Scientist: The target is a bacterioferritin-associated ferredoxin from Bacillota: MENNNVNPEIMDKLTKVCICKAISRAKIKDAIRDGARTMDEVKKATGAGTGCCGGSRCVFKIQQLIEQYNNGEYK

The starting design is an 84-residue minibinder: SPAWVNLFRAMFNALLKRNAGLSKKDQREDAKAFLKTFVKGADAQINGEESSDDDDFDIDAVKNEETRKIRDESRDYIDEQLPD

Here is the predicted structure of the unmutated complex.
Amino acid sequence: MENNNVNPEIMDKLTKVCICKAISRAKIKDAIRDGARTMDEVKKATGAGTGCCGGSRCVFKIQQLIEQYNNGEYK
Amino acid sequence: SPAWVNLFRAMFNALLKRNAGLSKKDQREDAKAFLKTFVKGADAQINGEESSDDDDFDIDAVKNEETRKIRDESRDYIDEQLPD
Repeated sequence: MENNNVNPEIMDKLTKVCICKAISRAKIKDAIRDGARTMDEVKKATGAGTGCCGGSRCVFKIQQLIEQYNNGEYK
Repeated sequence: SPAWVNLFRAMFNALLKRNAGLSKKDQREDAKAFLKTFVKGADAQINGEESSDDDDFDIDAVKNEETRKIRDESRDYIDEQLPD
């Protein structure tokens, strides 16, 4: 019950893909919706995955979101 | 309050699912960052204030007693789910 009641839009705004640059999951999803399709395109559009957040954690999260978009898990 | 802690648990469970492919170390780092963001938002709402930049928020210096209980109970949940 508790897990099923979490508003996914609010969750995306509150969860960070890039902790050090404070770039939310929502912002990454918007960049992908707007046309970014590769890691390099997402990095250019948002700044995520660069500099202080260029480690495997950020890259994993961005790749996951790109794959989910390609799979139709969000629009 | 119990409502805030229950909300944290639900959101954190979703975060754990998303992060299952990360190392335990990376999961704990992500958990700490999520806790800070959550507690900052809860504190602002309880006090009727606008949320400030994350860089200015010191989670260990929170003075509001209800917010401190939310922080401490949520940290306990993190430690329960991501033990060393």

What does the site look like?

Colleague: The target offers hydrophobic side chains at I10, M11, L14 and I19 in its helices, and at V6 and A22 in its loops. The site also includes the positively charged K13, K16, R25, K27, R57 and K61. All the structures and binding effects here are computed, and would take experiments to confirm.

Scientist: The starting design is our current lead. Does R18T+G21M give it better affinity?

Colleague: No, poorer predicted affinity. The binder loses a positive charge in helix 1 and a flexible loop glycine. The starting design has no reliable placement on the target, and neither does this variant, so contacts can't explain the drop.

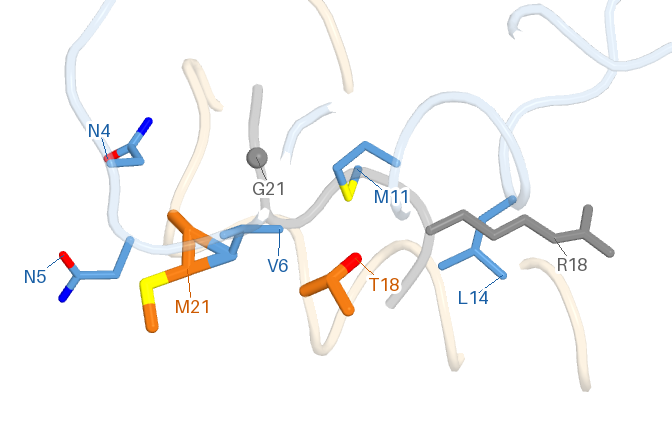
R18T+G21M near target V6, M11 and L14, with the old binder laid onto the new pose, old side chains in gray, new ones in orange and target residues in blue. Throughout, dashed lines are the polar contacts of just the one model drawn; the text follows the consensus of the predictions, so the two can differ.

Scientist: Is binding gained or reduced with D26L+D30L?

Colleague: Reduced, by prediction. Two aspartates in binder helix 2 become hydrophobic. Removing negative charge may be unhelpful against such a basic site, though the binding arrangement remains uncertain.

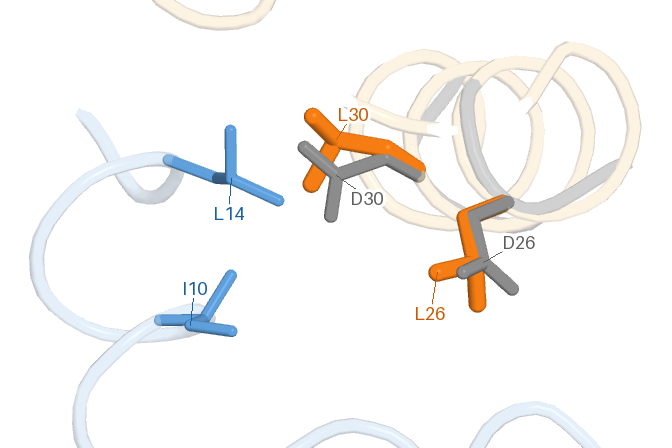
D26L+D30L with target I10 and L14, the old binder overlaid on the new pose.

Scientist: What's the binding outcome of A10T+D26Y?

Colleague: A predicted reduction. Binder helix 1 takes on threonine, which suits helices less than alanine does, and helix 2 trades an acid for an aromatic ring. Either could be responsible, and there are no dependable contacts to consult.

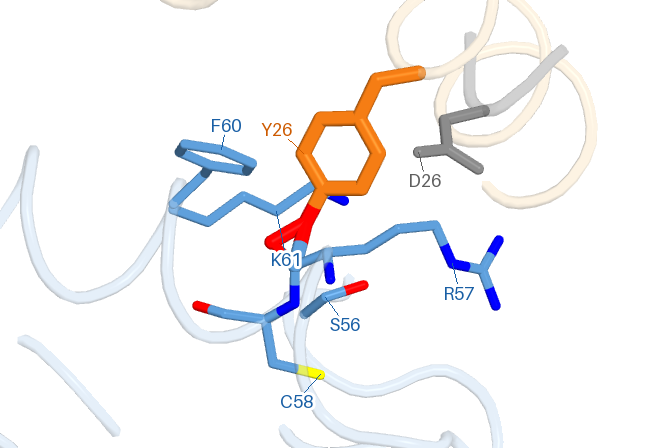
D26Y with target S56, R57, F60 and K61.

Scientist: Would you classify N19D as affinity-enhancing, affinity-reducing or neutral?

Colleague: Affinity-reducing, as modelled. The side chain in binder helix 1 keeps its size but turns negative. The pose is unresolved, but adding an acid just anywhere is evidently not enough.

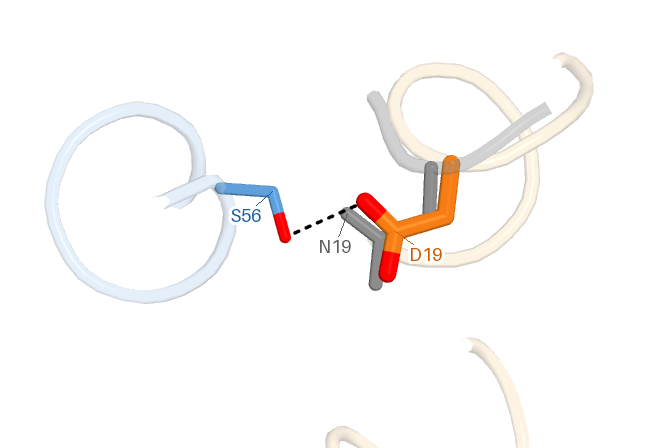
N19D with target S56, the old binder superimposed on the new pose.

Scientist: Suppose F34N were present. Would this become a poorer binder?

Colleague: Yes, it's predicted to be poorer. A small polar amide replaces an aromatic ring in binder helix 2. That may remove useful hydrophobic surface, although neither complex is defined well enough to show it.

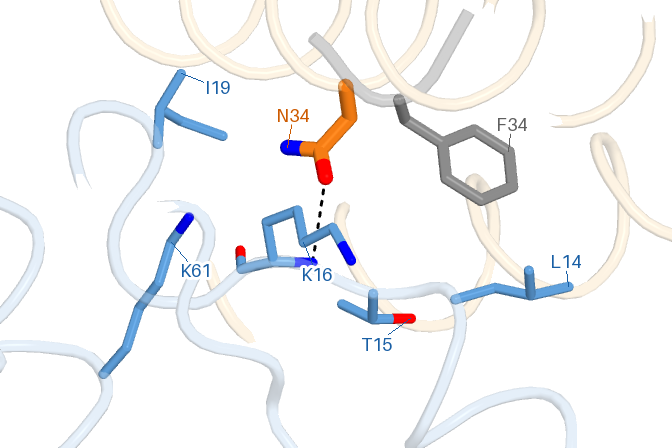
F34N with target L14, T15, K16 and I19.

Scientist: Would D30L alone disrupt binding?

Colleague: Yes, modelled binding suffers. So this half of the earlier leucine pair is unfavorable even with binder D26 intact. The lost charge is a plausible cause, without a settled pose to support it.

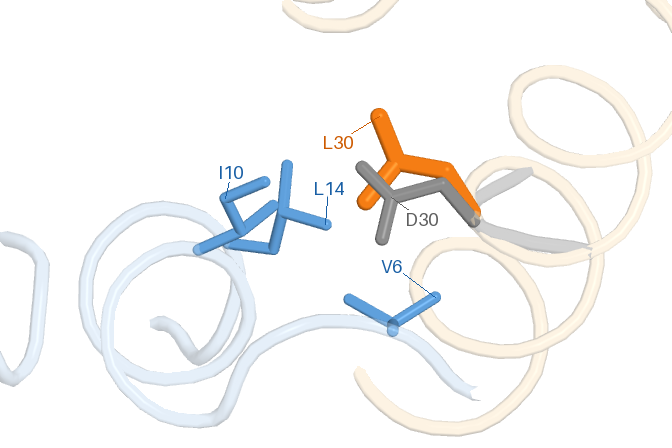
D30L with target V6, I10 and L14, the old binder laid onto the new pose.

Scientist: Does L15G give better affinity than the current lead has?

Colleague: No, the computed affinity is poorer. Glycine removes a hydrophobic side chain and tends to loosen helices, so binder helix 1 may be less stable. That is an inference from chemistry alone.

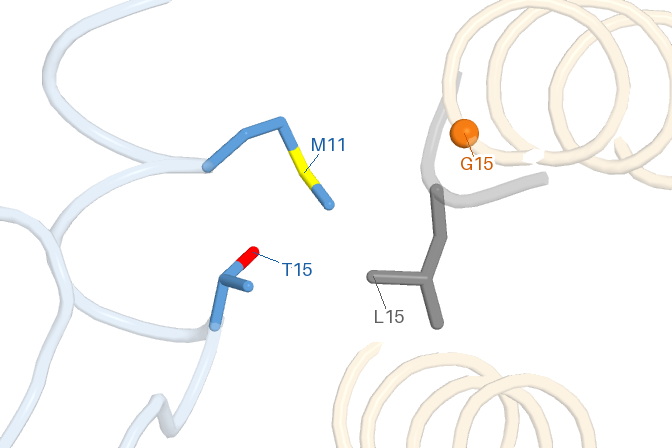
L15G with target M11 and T15.

Scientist: Is binding gained or reduced with M11E+E29A?

Colleague: Reduced, in the prediction. Binder helix 1 swaps a hydrophobic residue for an acid, while helix 2 gives up an acid. The placement stays uncertain, and I can't separate the two effects.

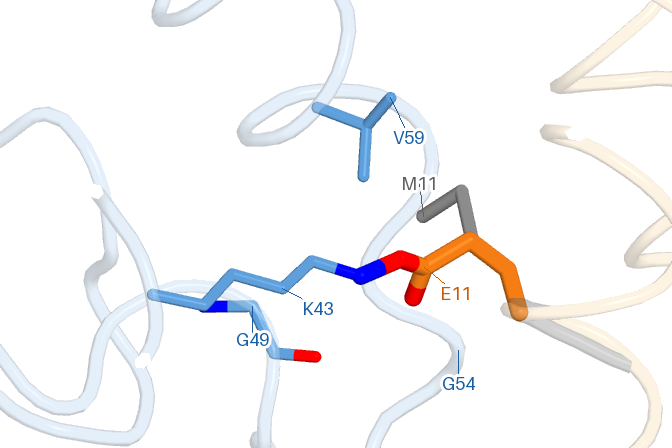
M11E with target K43, G49, G54 and V59, the old binder overlaid on the new pose.

Scientist: What does L22K do to binding?

Colleague: It's expected to reduce it. A leucine in a binder loop becomes positively charged, which might be unwelcome near a basic site, but no trustworthy contacts back that up.

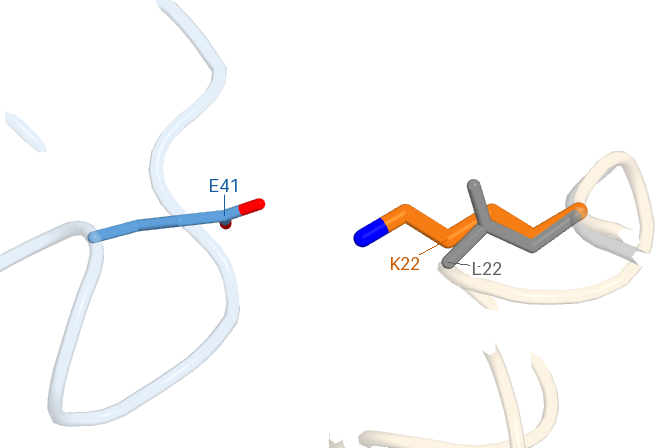
L22K with target E41, the old binder superimposed on the new pose.

Scientist: How would you classify R18S+G21Y: enhancing, reducing or neutral?

Colleague: Reducing, by prediction, again without a clear pose. Both paired replacements of binder R18 and G21 do worse, which suggests that the arginine, the loop's flexibility or both are useful. The starting design remains the current lead.

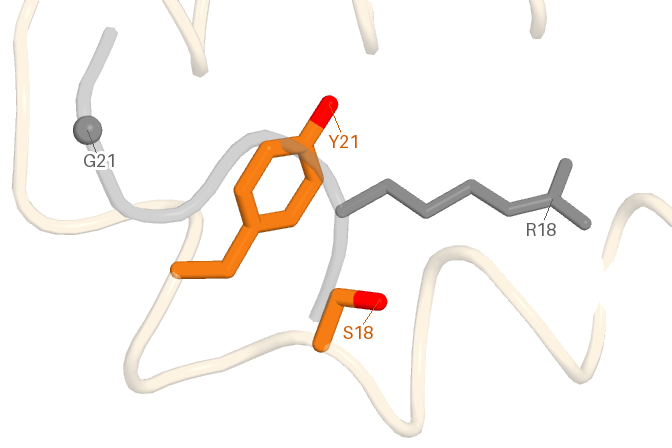
R18S+G21Y, with the old binder laid onto the new pose and no target residue near enough to draw.

Scientist: Suppose the binder carried T37S. Would it bind more poorly?

Colleague: No, it's predicted to bind better. The binder now has a defined placement, with S37 in helix 2 resting against target L14. Serine keeps threonine's hydroxyl but lacks its methyl group, which may let the helix sit closer. This variant becomes the current lead.

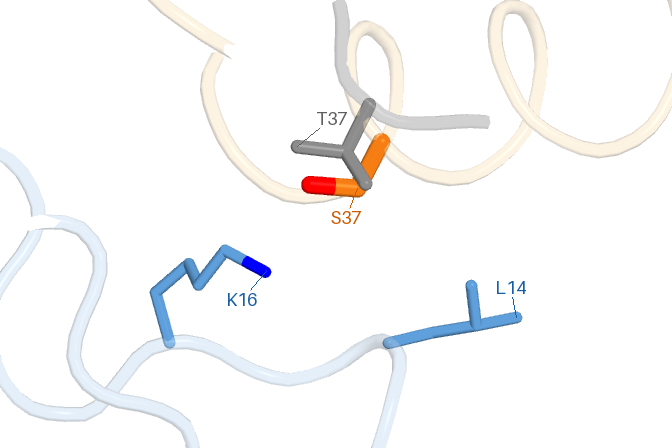
T37S with target L14 and K16.

Scientist: Would adding A14Q+G41Y disrupt binding?

Colleague: No, it greatly enhances predicted binding. In binder helix 1, A14 only grazes target M11, whereas Q14 reaches target N3 and V6. In helix 2, G41 has no consistent partner, whereas Y41 lies against target I10 and L14.

Elsewhere, binder E29 gains contact with target R57, binder M11 leaves target L14, and binder D54 loses its salt bridge to target K16. The longer side chains probably cover enough new surface to outweigh those losses, but neither can be credited alone. Both are carried forward.

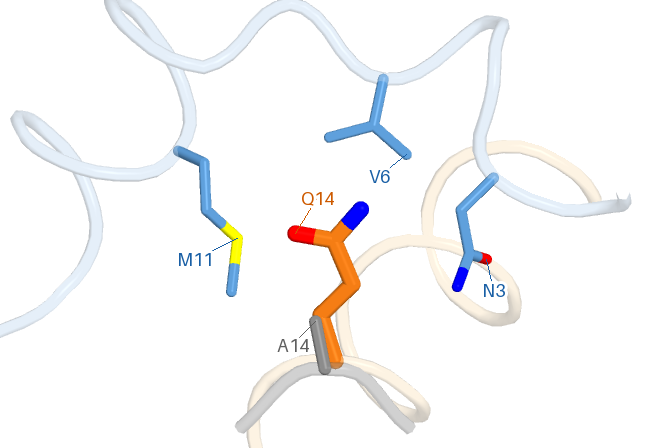
A14Q with target N3, V6 and M11.

Scientist: Does S51Y give better affinity than this current lead has?

Colleague: Yes, better modelled affinity. The serine, in a binder loop, makes no lasting contact, while tyrosine reaches target L14. Its ring probably helps bury a leucine that binder S37 and Y41 already touch. S51Y joins the current lead.

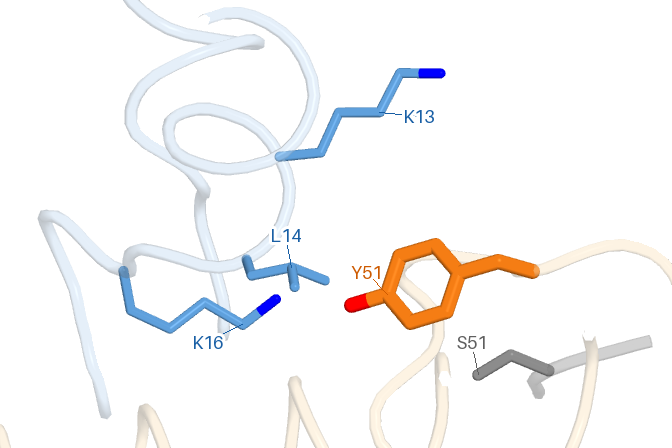
S51Y with target K13, L14 and K16.

Scientist: Is binding gained or reduced with E29W?

Colleague: Sharply reduced, by prediction. In the current lead, E29 in helix 2 forms a salt bridge with target R57. Tryptophan finds no stable contact, the binder shifts, and its D30 also loses a bridge to that arginine. This suggests the charge pairs help position the whole helix, so E29 stays.

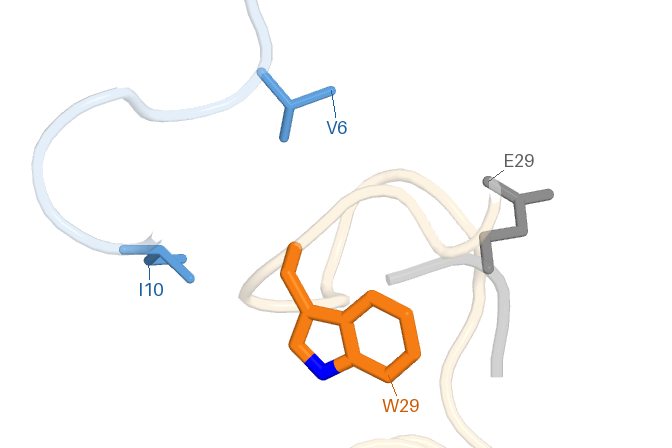
E29W with target V6 and I10, the old binder overlaid on the new pose.

Scientist: What's the binding outcome of F38M?

Colleague: A computed reduction. Either side chain at this position in binder helix 2 only brushes target L14, but with methionine, binder M11 loses its packing against target I10. The ring may act indirectly by bracing the binder's helices, and it is retained.

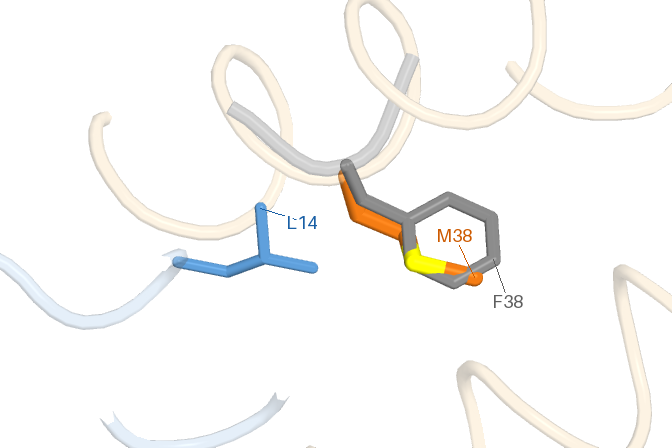
F38M with target L14.

Scientist: Is A33Y affinity-enhancing, affinity-reducing or neutral?

Colleague: Affinity-reducing, as predicted. Alanine and tyrosine both sit against target I19, but binder S37, a turn along helix 2, loses its hydrogen bond to the backbone of target L14. The larger ring may prop the helix away from the surface. The current lead is unchanged.

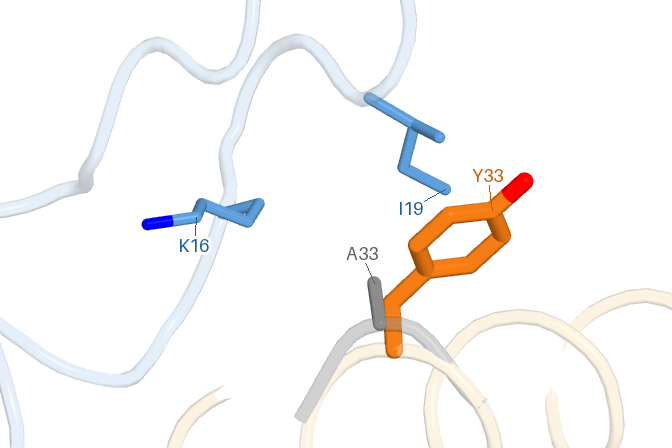
A33Y with target K16 and I19.

Scientist: Suppose A33I+Y51M were present. Would that make a poorer binder?

Colleague: Yes, a far poorer one in the prediction. Binder I33 touches target K16 as well as I19, and binder M51 still meets target L14. Binder R18 and L22 gain contacts with target M11 and R57, respectively. However, binder M11 comes off target I10, and binder D26 loses its salt bridge to target R57.

Extra bulk at position 33 may again disturb the fit, but losing the ring at position 51 could also matter. Neither mutation is kept.

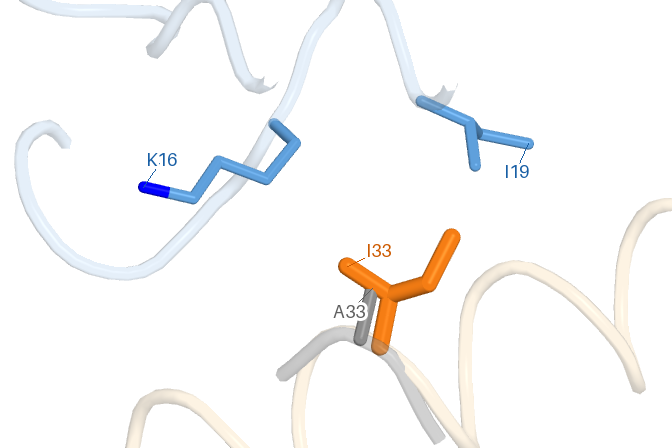
A33I with target K16 and I19.

Scientist: Which design comes out best overall?

Colleague: The one carrying A14Q+T37S+G41Y+S51Y, which has a confidently modelled interface and is predicted to bind far better than the start. Its sequence is: SPAWVNLFRAMFNQLLKRNAGLSKKDQREDAKAFLKSFVKYADAQINGEEYSDDDDFDIDAVKNEETRKIRDESRDYIDEQLPD

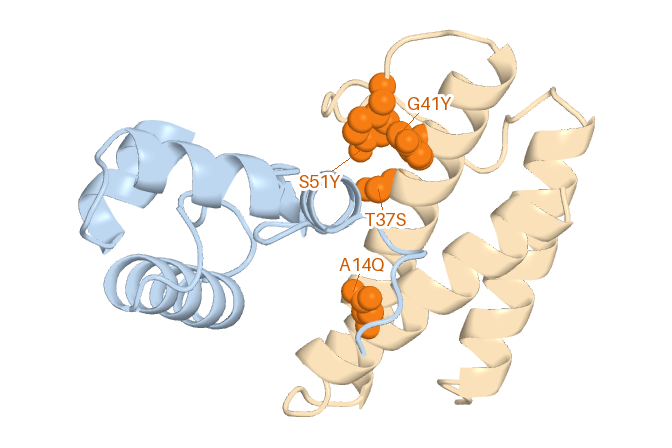
The whole final complex, with the target in pale blue, the binder in pale orange and the side chains that differ from the start as orange spheres.

Scientist: So what does this target want from a binder?

Colleague: The predictions favor covering its hydrophobic patch, especially L14, with aromatic side chains. Binder F34 meets target M11 and L14, binder Y41 meets target I10 and L14, and binder Y51 reaches that same leucine from a loop. From helix 1, the binder's hydrophobic M11 lies against target V6, I10 and M11, and its long Q14 touches target V6.

They also favor small residues where helix 2 approaches the target. Binder A33 fits against target I19, and binder S37 hydrogen-bonds to the backbone of target L14.

Acids are favored where they face the target's positive charges. Binder D26, E29 and D30 all form salt bridges with target R57, and D30 also pairs with target K61. In a binder loop, D53 pairs with target K27 and D55 touches target A22, though no variant tests those positions. Binder R18 lies against the like-charged target R25, yet both variants that replace it, along with G21, do worse than the start.

Scientist: And what should a design avoid?

Colleague: The predictions argue against trading the helix 2 acids for hydrophobic residues, enlarging binder position 33, or removing the rings of F34 and F38, even though the latter hardly meets the target. They favor added bulk where a short side chain falls shy of the hydrophobic patch, provided the close fit of helix 2 and its salt bridges to target R57 survive.